Mutating a nanobody against a LuxR family transcriptional regulator

The most distinctive residue of this site was a target methionine that the nanobody cradled between CDR and framework side chains. The target was a LuxR family transcriptional regulator from Gammaproteobacteria. Every structure and effect below came from computational prediction, and none was measured.

Target sequence: MEEFRKLIVLANREPPGNLPLLAQSLGFSVEVVRDDIQAVEKLEDSCLLAIPFSGLRLDKHGLPATVRQAMQLSPIFLYQVESRLVDPRTALMLGIRGLIYRDEQLDQVLLAVKLLMRGQLYFDRALLSAMVDDMLRQRQAQGVEQADMSAMMSLTRQERRIIELVGEGARNKEIAYNLNISAHTVKAHLSSIFRKTQSRNRVELLRWAQQLSRGQKMMA

Starting nanobody: QVQLQESGGGLVQAGGSLRLSCAASAAISRFYLMGWYRQAPGKERAAAAAAKTSGVTWAADSVKGRFTISRDNAKNTVYLQMNSLKPEDTAVYYCAAYLGSPSSYDYWGQGTQVTVSS

In silico complex, binder last:
């Protein structure tokens, strides 16, 4: 995680409240800028920028242009946020590092500054937990799909025919007769099929094959 | 009957690139899965890359990161972009299509030769 050394507090809309004083009390370098962000010509590496957001809306339609410009200069968080106007999920997805609400208690503001300056995100823990859980589930689902495609691409034509006959309820002797091969050879093919489809038994193989058929309509 | 016609093969130096094309005589959106197989001299035919109608793609470990499969439904064509080619990639490349029913015939092209010189 990247740590920040300097906090730049933009206070161009209203006084910044206790934010600069709390950050100074933690030992951080703090600069208060009362002009528009355009007056900040050069930002040093390891700067974090606090943007006032009183009366401003953040939703699916995006950010105000001035905030978008500030994000090009430095990592940012929003302060003086009004909760009904800002969707926290949208803020996080846009790359905003945290939200400090207007009514947040001083001990929570102090904690937020400490965590943010250490390079951590400051959002509701339930939101962060839900987003990580979604991401992990998505990675697992992608892995399963890749394994299924790998199995599909590794099956031979005869193995696919055997799977079809198994799906029709054919027993090994019937498969052997249909394909003009020995029952021993059918067992060998089934072992290969089980390995390739990661099936432990005939029932699991049928379930695997059924999911394949759901991707295409069967012929009449 | 569906016919598949490969093109774009040839001779290329190691590190080079080729783009294979597979034109289908029917709408490729009808196929559950289309893909590329390759057969090196003395080896069995092996899968290289595949794409589902849904847009999900797969590549064999030996070509992952180097080969990219794509579909152009408007042109009824599937492409294989092959980058950072190695002599080991020398093979006949076959386009194949699968309707999703094991009772259906698989459709195969005639193949196109790719030769990668050192």
């Amino acid at each position: 995680m990247e740590e920040f050394r300097k906090l730049i507090v933009l206070a161009n809309r209203e006084p910044p409240g206790n934010l600069p004083l709390l950050a100074q009390s933690l030992g951080f370098s703090v600069e208060v800028v009362r002009d528009d962000i355009q007056a900040v010509e050069k930002l040093e590496d390891s700067c974090l920028l606090a943007i006032p957001f009183s009366g401003l809306r953040l939703d699916k339609h995006g950010l105000p242009a001035t905030v978008r410009q500030a994000m090009q200069l430095s990592p940012i968080f929003l302060y003086q946020v009004e909760s009904r106007l800002v969707d926290p999920r949208t803020a996080l997805m846009l790359g905003i590092r945290g939200l400090i609400y207007r009514d947040e208690q001083l001990d929570q503001v102090l904690l937020a500054v400490k965590l943010l300056m250490r390079g951590q995100l400051y959002f509701d823990r339930a939101l962060l937990s839900a987003m990580v859980d979604d991401m992990l589930r998505q990675r697992q689902a992608q892995g399963v799909e890749q394994a299924d495609m790998s199995a599909m691409m590794s099956l031979t034509r005869q193995e696919r025919r055997i799977i079809e006959l198994v799906g029709e309820g054919a027993r090994n002797k019937e498969i052997a007769y249909n394909l003009n091969i020995s029952a021993h050879t059918v067992k060998a093919h089934l072992s290969s099929i089980f390995r390739k489809t990661q099936s432990r038994n005939r029932v699991e193989l049928l379930r695997w094959a059924q999911q394949l058929s759901r991707g295409q309509k069967m012929m009449a | 009957q569906v016919q598949l016609q490969e093109s774009g093969g040839g001779l290329v130096q190691a590190g080079g690139s080729l783009r294979l094309s597979c034109a289908a005589s029917a709408a490729i959106s009808r196929f559950y899965l289309m893909g590329w197989y390759r057969q090196a001299p003395g080896k069995e035919r092996a899968a290289a890359a595949a794409a589902k109608t849904s847009g999900v793609t797969w590549a064999a470990d030996s070509v992952k990161g180097r080969f990219t499969i794509s579909r152009d439904n408007a042109k009824n064509t599937v492409y294989l972009q092959m980058n950072s080619l190695k002599p080991e990639d020398t093979a006949v490349y076959y386009c194949a299509a699968y309707l999703g029913s094991p009772s259906s015939y698989d459709y195969w092209g005639q193949g196109t030769q790719v030769t990668v010189s050192s």

Numbering is sequential along each chain, not by an antibody scheme. The binder ends at 118, so every higher number belongs to the target.

That methionine, Met153, lay against binder Leu33, Tyr37, Ala47, Ala50 and Trp58. The binder's CDR2 also reached target Glu145, Gln146 and Met149, while CDR3 met Met152, Arg160, Glu164 and Gln216.

1. Lys52→Tyr/Leu99→Gln was predicted to make the binder far less potent at binding than the starting design. Lys52 in CDR2 had formed a salt bridge with target Glu145 and leaned on Met149, and Leu99 in CDR3 had made a backbone hydrogen bond to Gln216. The mutant could not be placed reliably on the target, so there were no new contacts to interpret, and neither mutation could be blamed alone.

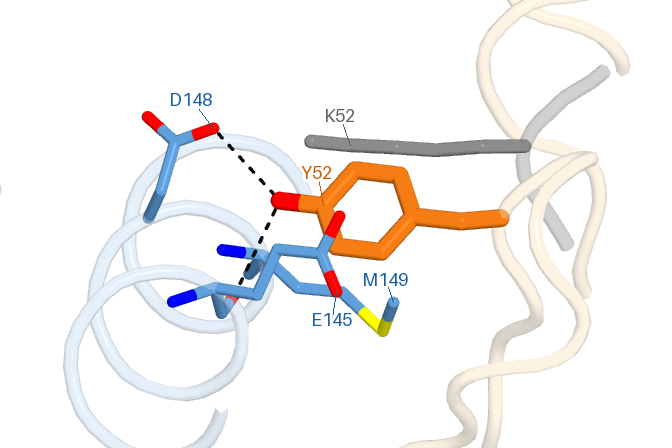
Lys52→Tyr near target Glu145, Asp148 and Met149, with the old side chain in gray, the new one in orange and target residues in blue. Here and below, any dashes link polar atoms that lie close in one sampled model; the discussion ignores those that don't recur across predictions.

2. The Trp58→Leu mutation sharply reduced predicted affinity. This CDR2 tryptophan had spanned target Met149, Ser150 and Met153, and with leucine no dependable binding mode emerged. Methionines pack well against broad aromatic faces, and leucine was probably too small to replace the indole. The starting design remained the current lead.

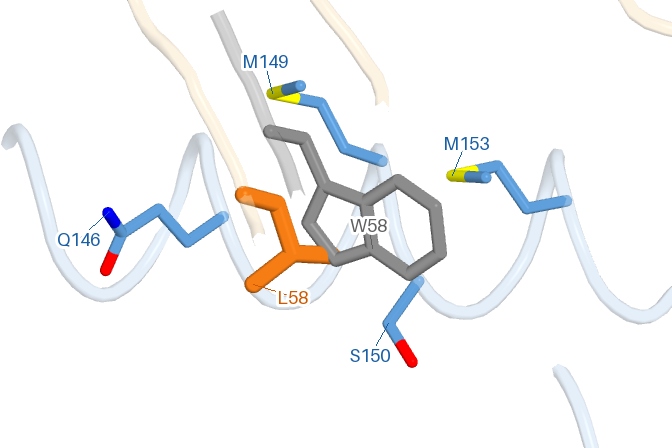
Trp58→Leu beside target Gln146, Met149, Ser150 and Met153.

3. Ser101→Leu seemed to help modelled binding. The CDR3 serine had made no consistent contact, whereas leucine lay against target Met152, Arg160 and Trp208, with backbone hydrogen bonds to Ser213 and Gln216. Binder Ser104 also settled against Arg160 and Arg161, although Tyr32 left Leu212 and Leu99 lost its bond to Gln216. Covering nonpolar surface with leucine likely outweighed those losses, and this mutant became the current lead.

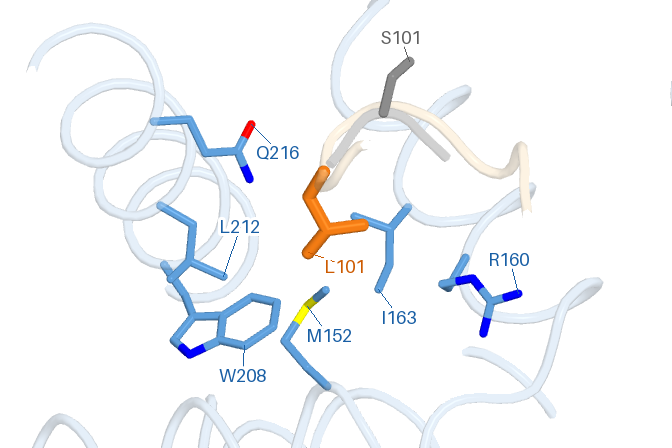
Ser101→Leu among target Met152, Arg160, Trp208 and Gln216, with the old binder overlaid on the new pose.

4. Tyr32→Phe/Ser104→Glu was predicted to leave the binder less potent than the current lead. In CDR1, Phe32 kept the tyrosine's contacts with target Met152 and Gln216 and added Met219. Ser104 had touched Arg160 and Arg161 and hydrogen-bonded to Glu164 through both backbone and side chain, but glutamate only grazed Arg157. Binder Leu101 also lost its bond to Ser213. Position 104 looked the likelier cause, though the pair could not establish that.

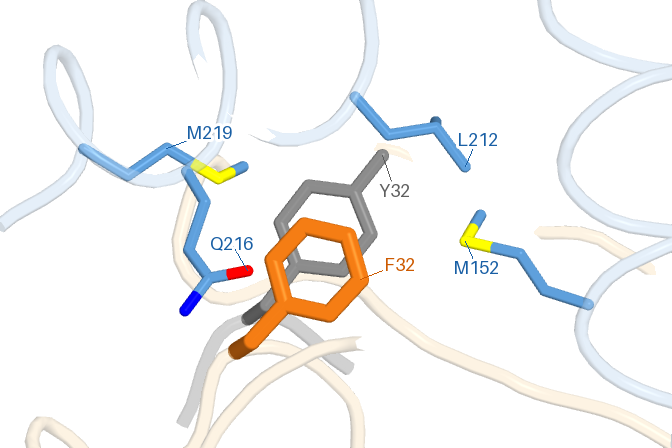
Tyr32→Phe beside target Met152, Leu212, Gln216 and Met219.

5. The Leu101→Ser/Pro102→Phe pair lowered computed affinity. Proline had rested on target Glu164, while phenylalanine reached a hydrophobic patch of Leu155, Ile163, Trp208, Ala209 and Leu212. Ser101 kept Met152 and the backbone bond to Gln216 but gave up Arg160, Trp208 and Ser213, and binder Ser104 came away from Arg160. The new ring apparently did not compensate for removing the leucine, and neither mutation was kept.

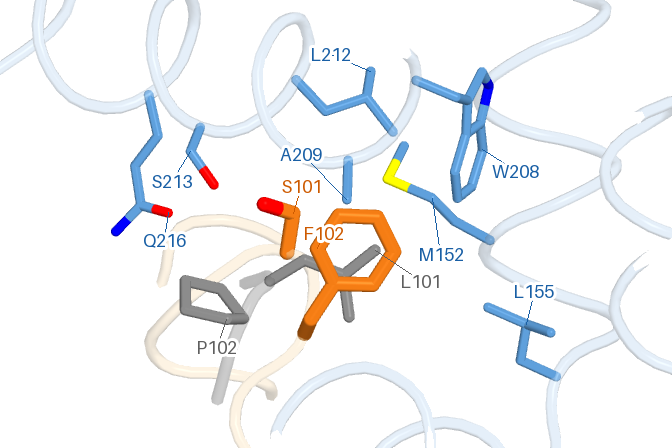
Leu101→Ser/Pro102→Phe among target Met152, Leu155, Trp208, Ala209, Leu212 and Gln216.

6. Lys52→Leu appeared to hurt predicted binding badly. Leucine still touched target Glu145 and Met149, but the salt bridge was gone. In this version of the binder, the mutation probably left a carboxylate against a greasy side chain with no new packing to pay for it. The current lead kept its lysine.

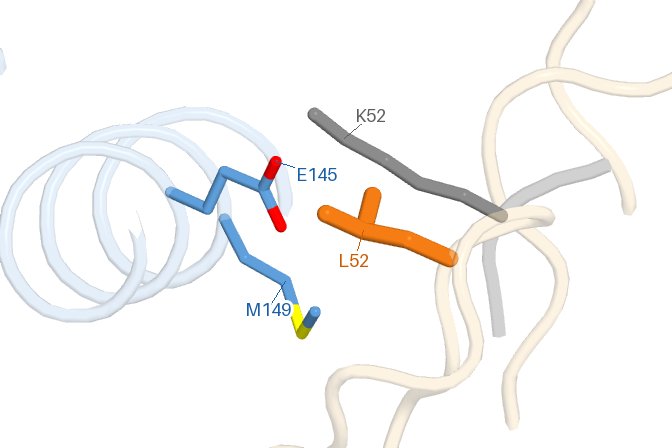
Lys52→Leu next to target Glu145 and Met149.

7. Thr53→Leu/Pro102→Leu was predicted to render the binder more potent, and it became the current lead. Leu102 exchanged the proline's contact with target Glu164 for Trp208, Ala209 and Leu212, natural partners for an aliphatic side chain. In CDR2, Thr53 had lacked a steady partner, and Leu53 only brushed Met219. Binder Leu101 and Ser103 gained backbone hydrogen bonds to Arg160, while Leu101 lost Trp208 and Ser213, and Asp106 lost its salt bridge to Arg160. The contacts pointed to Leu102, but it was never tested alone.

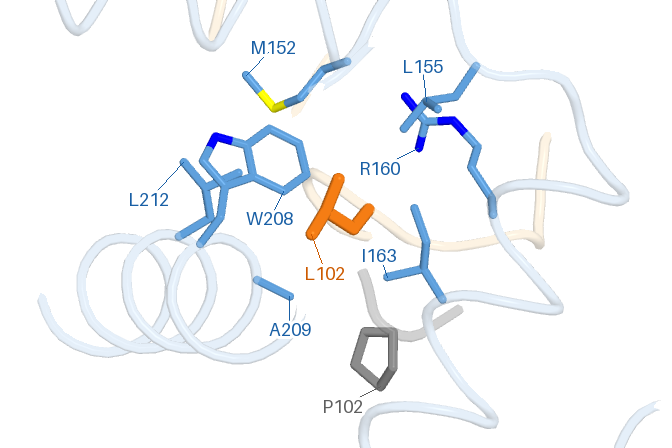
Pro102→Leu near target Ile163, Trp208, Ala209 and Leu212, with the old binder superposed on the new pose.

8. The Lys52→Ala/Leu101→Phe pair greatly reduced expected affinity. Alanine kept target Met149 but could not pair with Glu145. Phe101 retained Met152 and spread over Leu155, Ile163, Trp208 and Leu212, keeping the backbone bond to Gln216 and dropping the one to Arg160. Binder Ser104 also lost Arg160, while Ser54 gained a hydrogen bond to Glu145. The lost polar interactions may have outweighed the extra packing, though the two mutations could not be separated.

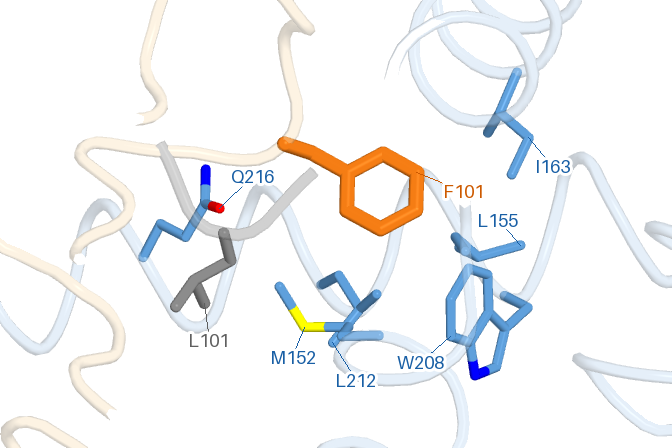
Leu101→Phe among target Met152, Leu155, Ile163, Trp208, Leu212 and Gln216.

9. Tyr32→Arg seemed not to matter for modelled binding. Tyrosine had lain against target Gln216 and Met219, and arginine kept only Gln216. That suggested that the ring's contact with Met219 contributed little. The current lead stayed as it was.

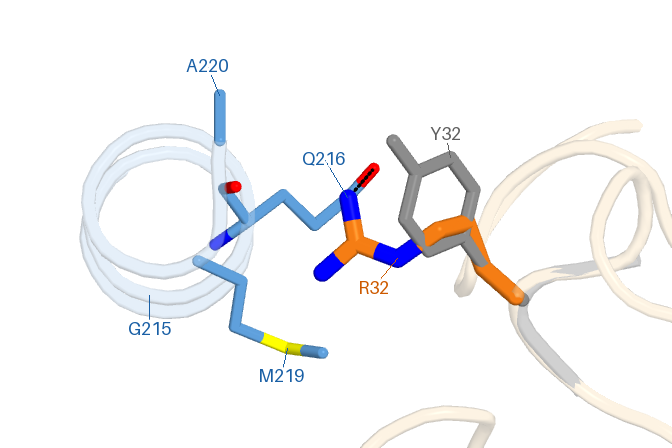
Tyr32→Arg near target Gly215, Gln216, Met219 and Ala220.

10. Lys52→Leu/Tyr105→Arg made the binder more potent by prediction, and both mutations were carried forward. Leu52 gave up the salt bridge to target Glu145 and nestled among Val144, Met149 and Met219. Binder Leu101 also gained Met219, and Val56 left Glu145. Neither tyrosine nor arginine at CDR3 position 105 held a steady contact. Lys52→Leu alone had fared very poorly in mutant 6, but here it found more nonpolar neighbors, which plausibly made up for the salt bridge. The contacts did not reveal whether Arg105 or the intervening mutations at 53 and 102 allowed this.

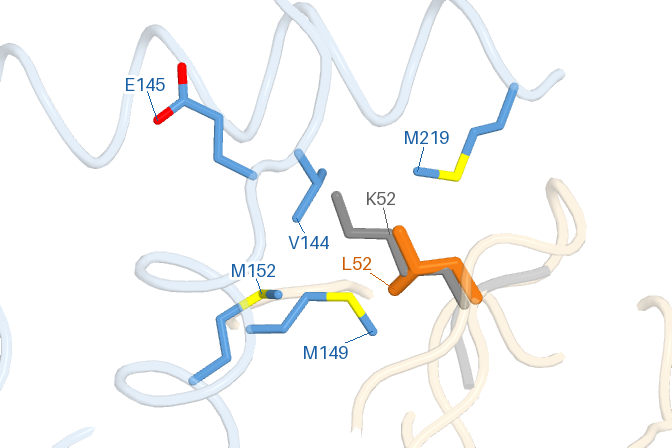
Lys52→Leu among target Val144, Glu145, Met149, Met152 and Met219.

11. The Ser104→Asp mutation reduced predicted affinity relative to the current lead. Aspartate still touched target Arg160 and Arg161, but it lost the serine's hydrogen bonds to Glu164 and put a negative charge beside that carboxylate. Binder Leu101 picked up Leu212. Despite the neighboring arginines, this position seemed to need a hydrogen-bond donor for Glu164 more than an acid.

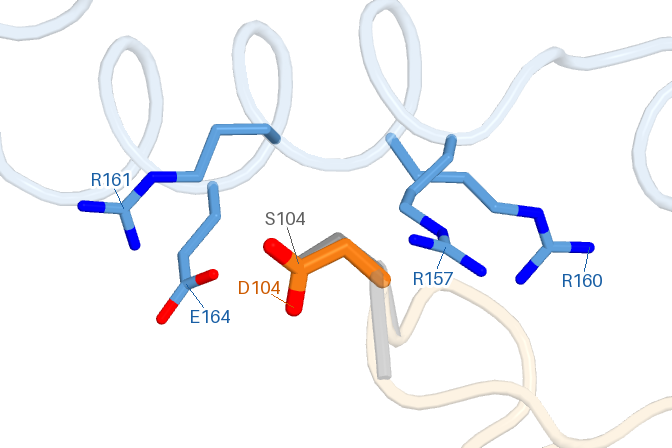
Ser104→Asp beside target Arg157, Arg160, Arg161 and Glu164.

12. Trp58→Gln/Ser104→Glu looked very damaging to computed binding. Trp58 had covered target Gln146, Met149, Ser150 and Met153, and Ser104 had engaged Arg160, Arg161 and Glu164. No trustworthy complex was obtained for the mutant. The result agreed with mutant 2, where losing the indole alone was enough, although the acid at 104 may have added to it.

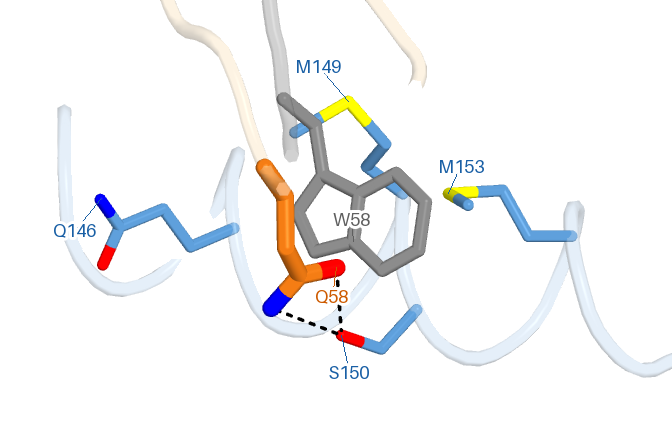
Trp58→Gln beside target Gln146, Met149, Ser150 and Met153.

13. Gly100→Leu/Ser103→Asp was predicted to make the binder less potent than the current lead. The CDR3 glycine had only skimmed target Arg160 and Gln216. Leucine reached Met218, but binder Leu52, Ser54 and Leu101 all lost Met219. Asp103 preserved the serine's backbone bond to Arg160 while sitting close to Glu164. Charge repulsion, a reshaped loop or both could have been responsible.

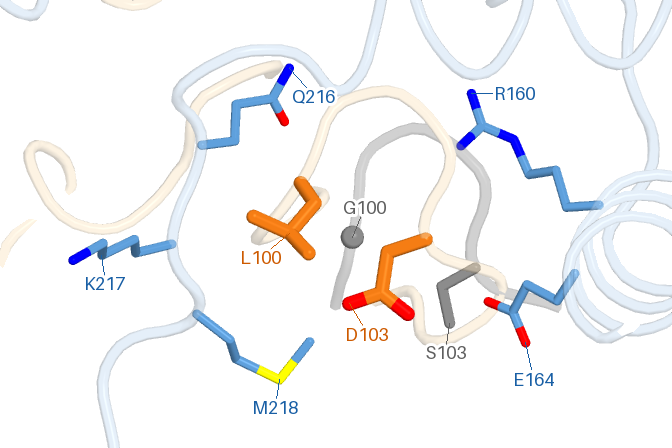
Gly100→Leu/Ser103→Asp near target Arg160, Glu164, Gln216 and Met218.

14. The Leu52→Phe/Ser103→Asp pair cut modelled affinity severely. Phenylalanine kept target Met149 but traded Val144 and Met219 for Met152, while binder Val56 gained Met149 and Trp58 lost Gln146. Asp103 again kept its backbone bond to Arg160 and crowded Glu164 with a like charge. The drop exceeded that of mutant 13, hinting that the rigid ring fitted position 52 less well than leucine.

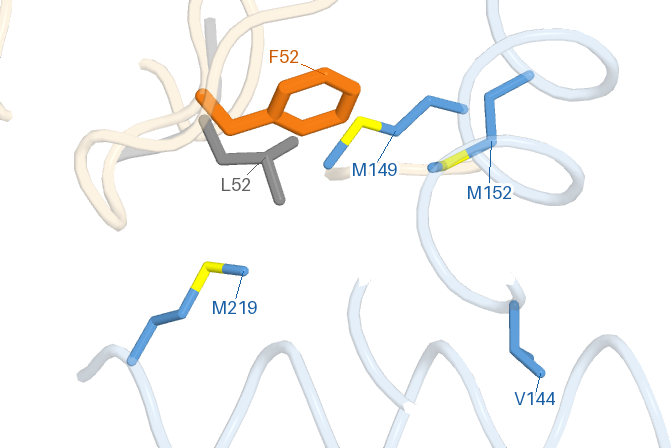
Leu52→Phe among target Val144, Met149, Met152 and Met219.

15. Thr57→Leu/Leu102→Ser seemed to hurt predicted binding greatly. In CDR2, Leu57 retained the threonine's backbone hydrogen bond to target Gln146. Ser102 abandoned Trp208, Ala209 and Leu212 and made only glancing contact with Glu164 and Ser213. Binder Leu101 took up Leu212 and Leu33 gained Met152, but Leu52 lost Val144 and Trp58 lost Gln146. Uncovering the hydrophobic patch was the likeliest cause, though Leu57 may also have disturbed CDR2.

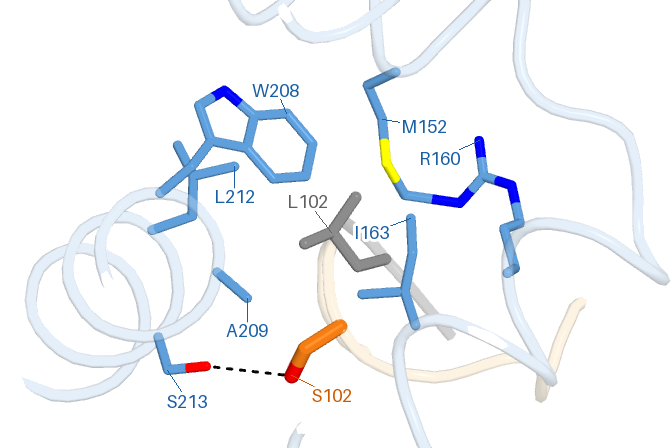
Leu102→Ser near target Trp208, Ala209, Leu212 and Ser213.

The best design overall was mutant 10, which carried Lys52→Leu/Thr53→Leu/Ser101→Leu/Pro102→Leu/Tyr105→Arg. Its interface was modelled with confidence, and it was predicted to bind far better than the starting nanobody.

Final sequence: QVQLQESGGGLVQAGGSLRLSCAASAAISRFYLMGWYRQAPGKERAAAAAALLSGVTWAADSVKGRFTISRDNAKNTVYLQMNSLKPEDTAVYYCAAYLGLLSSRDYWGQGTQVTVSS

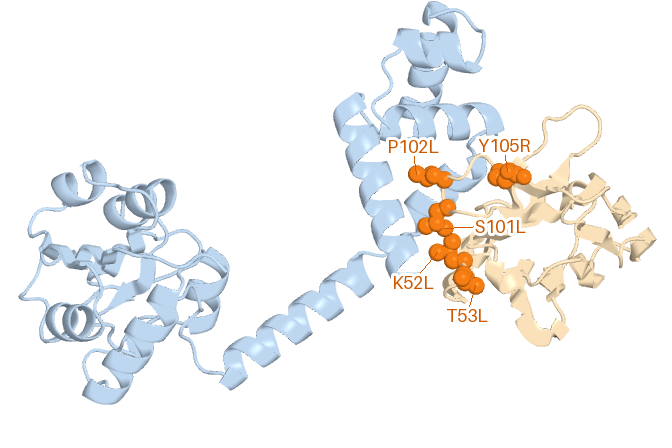
The whole final complex, with the target in pale blue, the binder in pale orange and the side chains that differ from the start as orange spheres.

The predictions favored a binder that covered this target's methionine-rich surface with well-fitted nonpolar side chains. They favored a broad tryptophan at binder position 58, over target Met149 and Met153, and leucines at 101, against Met152 and Met219, and at 102, against Trp208, Ala209 and Leu212. Position 52 depended on context: lysine paired with target Glu145 was preferred early, and leucine was favored only in the later combination where it reached Val144 and Met219. Binder Leu33, Tyr37, Ala47 and Ala50 also surrounded Met153 but were never varied. Position 32 tolerated arginine, and the separate contributions of Leu53 and Arg105 remained unknown.

At the charged part of the site, the predictions favored small, neutral serines at binder positions 103 and 104, hydrogen-bonded to target Arg160 and Glu164 respectively. They argued against acids at either position, against smaller replacements for Trp58, and, from a paired mutation, against a small polar residue at 102. Phenylalanine at 52, 101 or 102 appeared only in double mutants that fell behind, so nothing supported going bulkier than leucine there.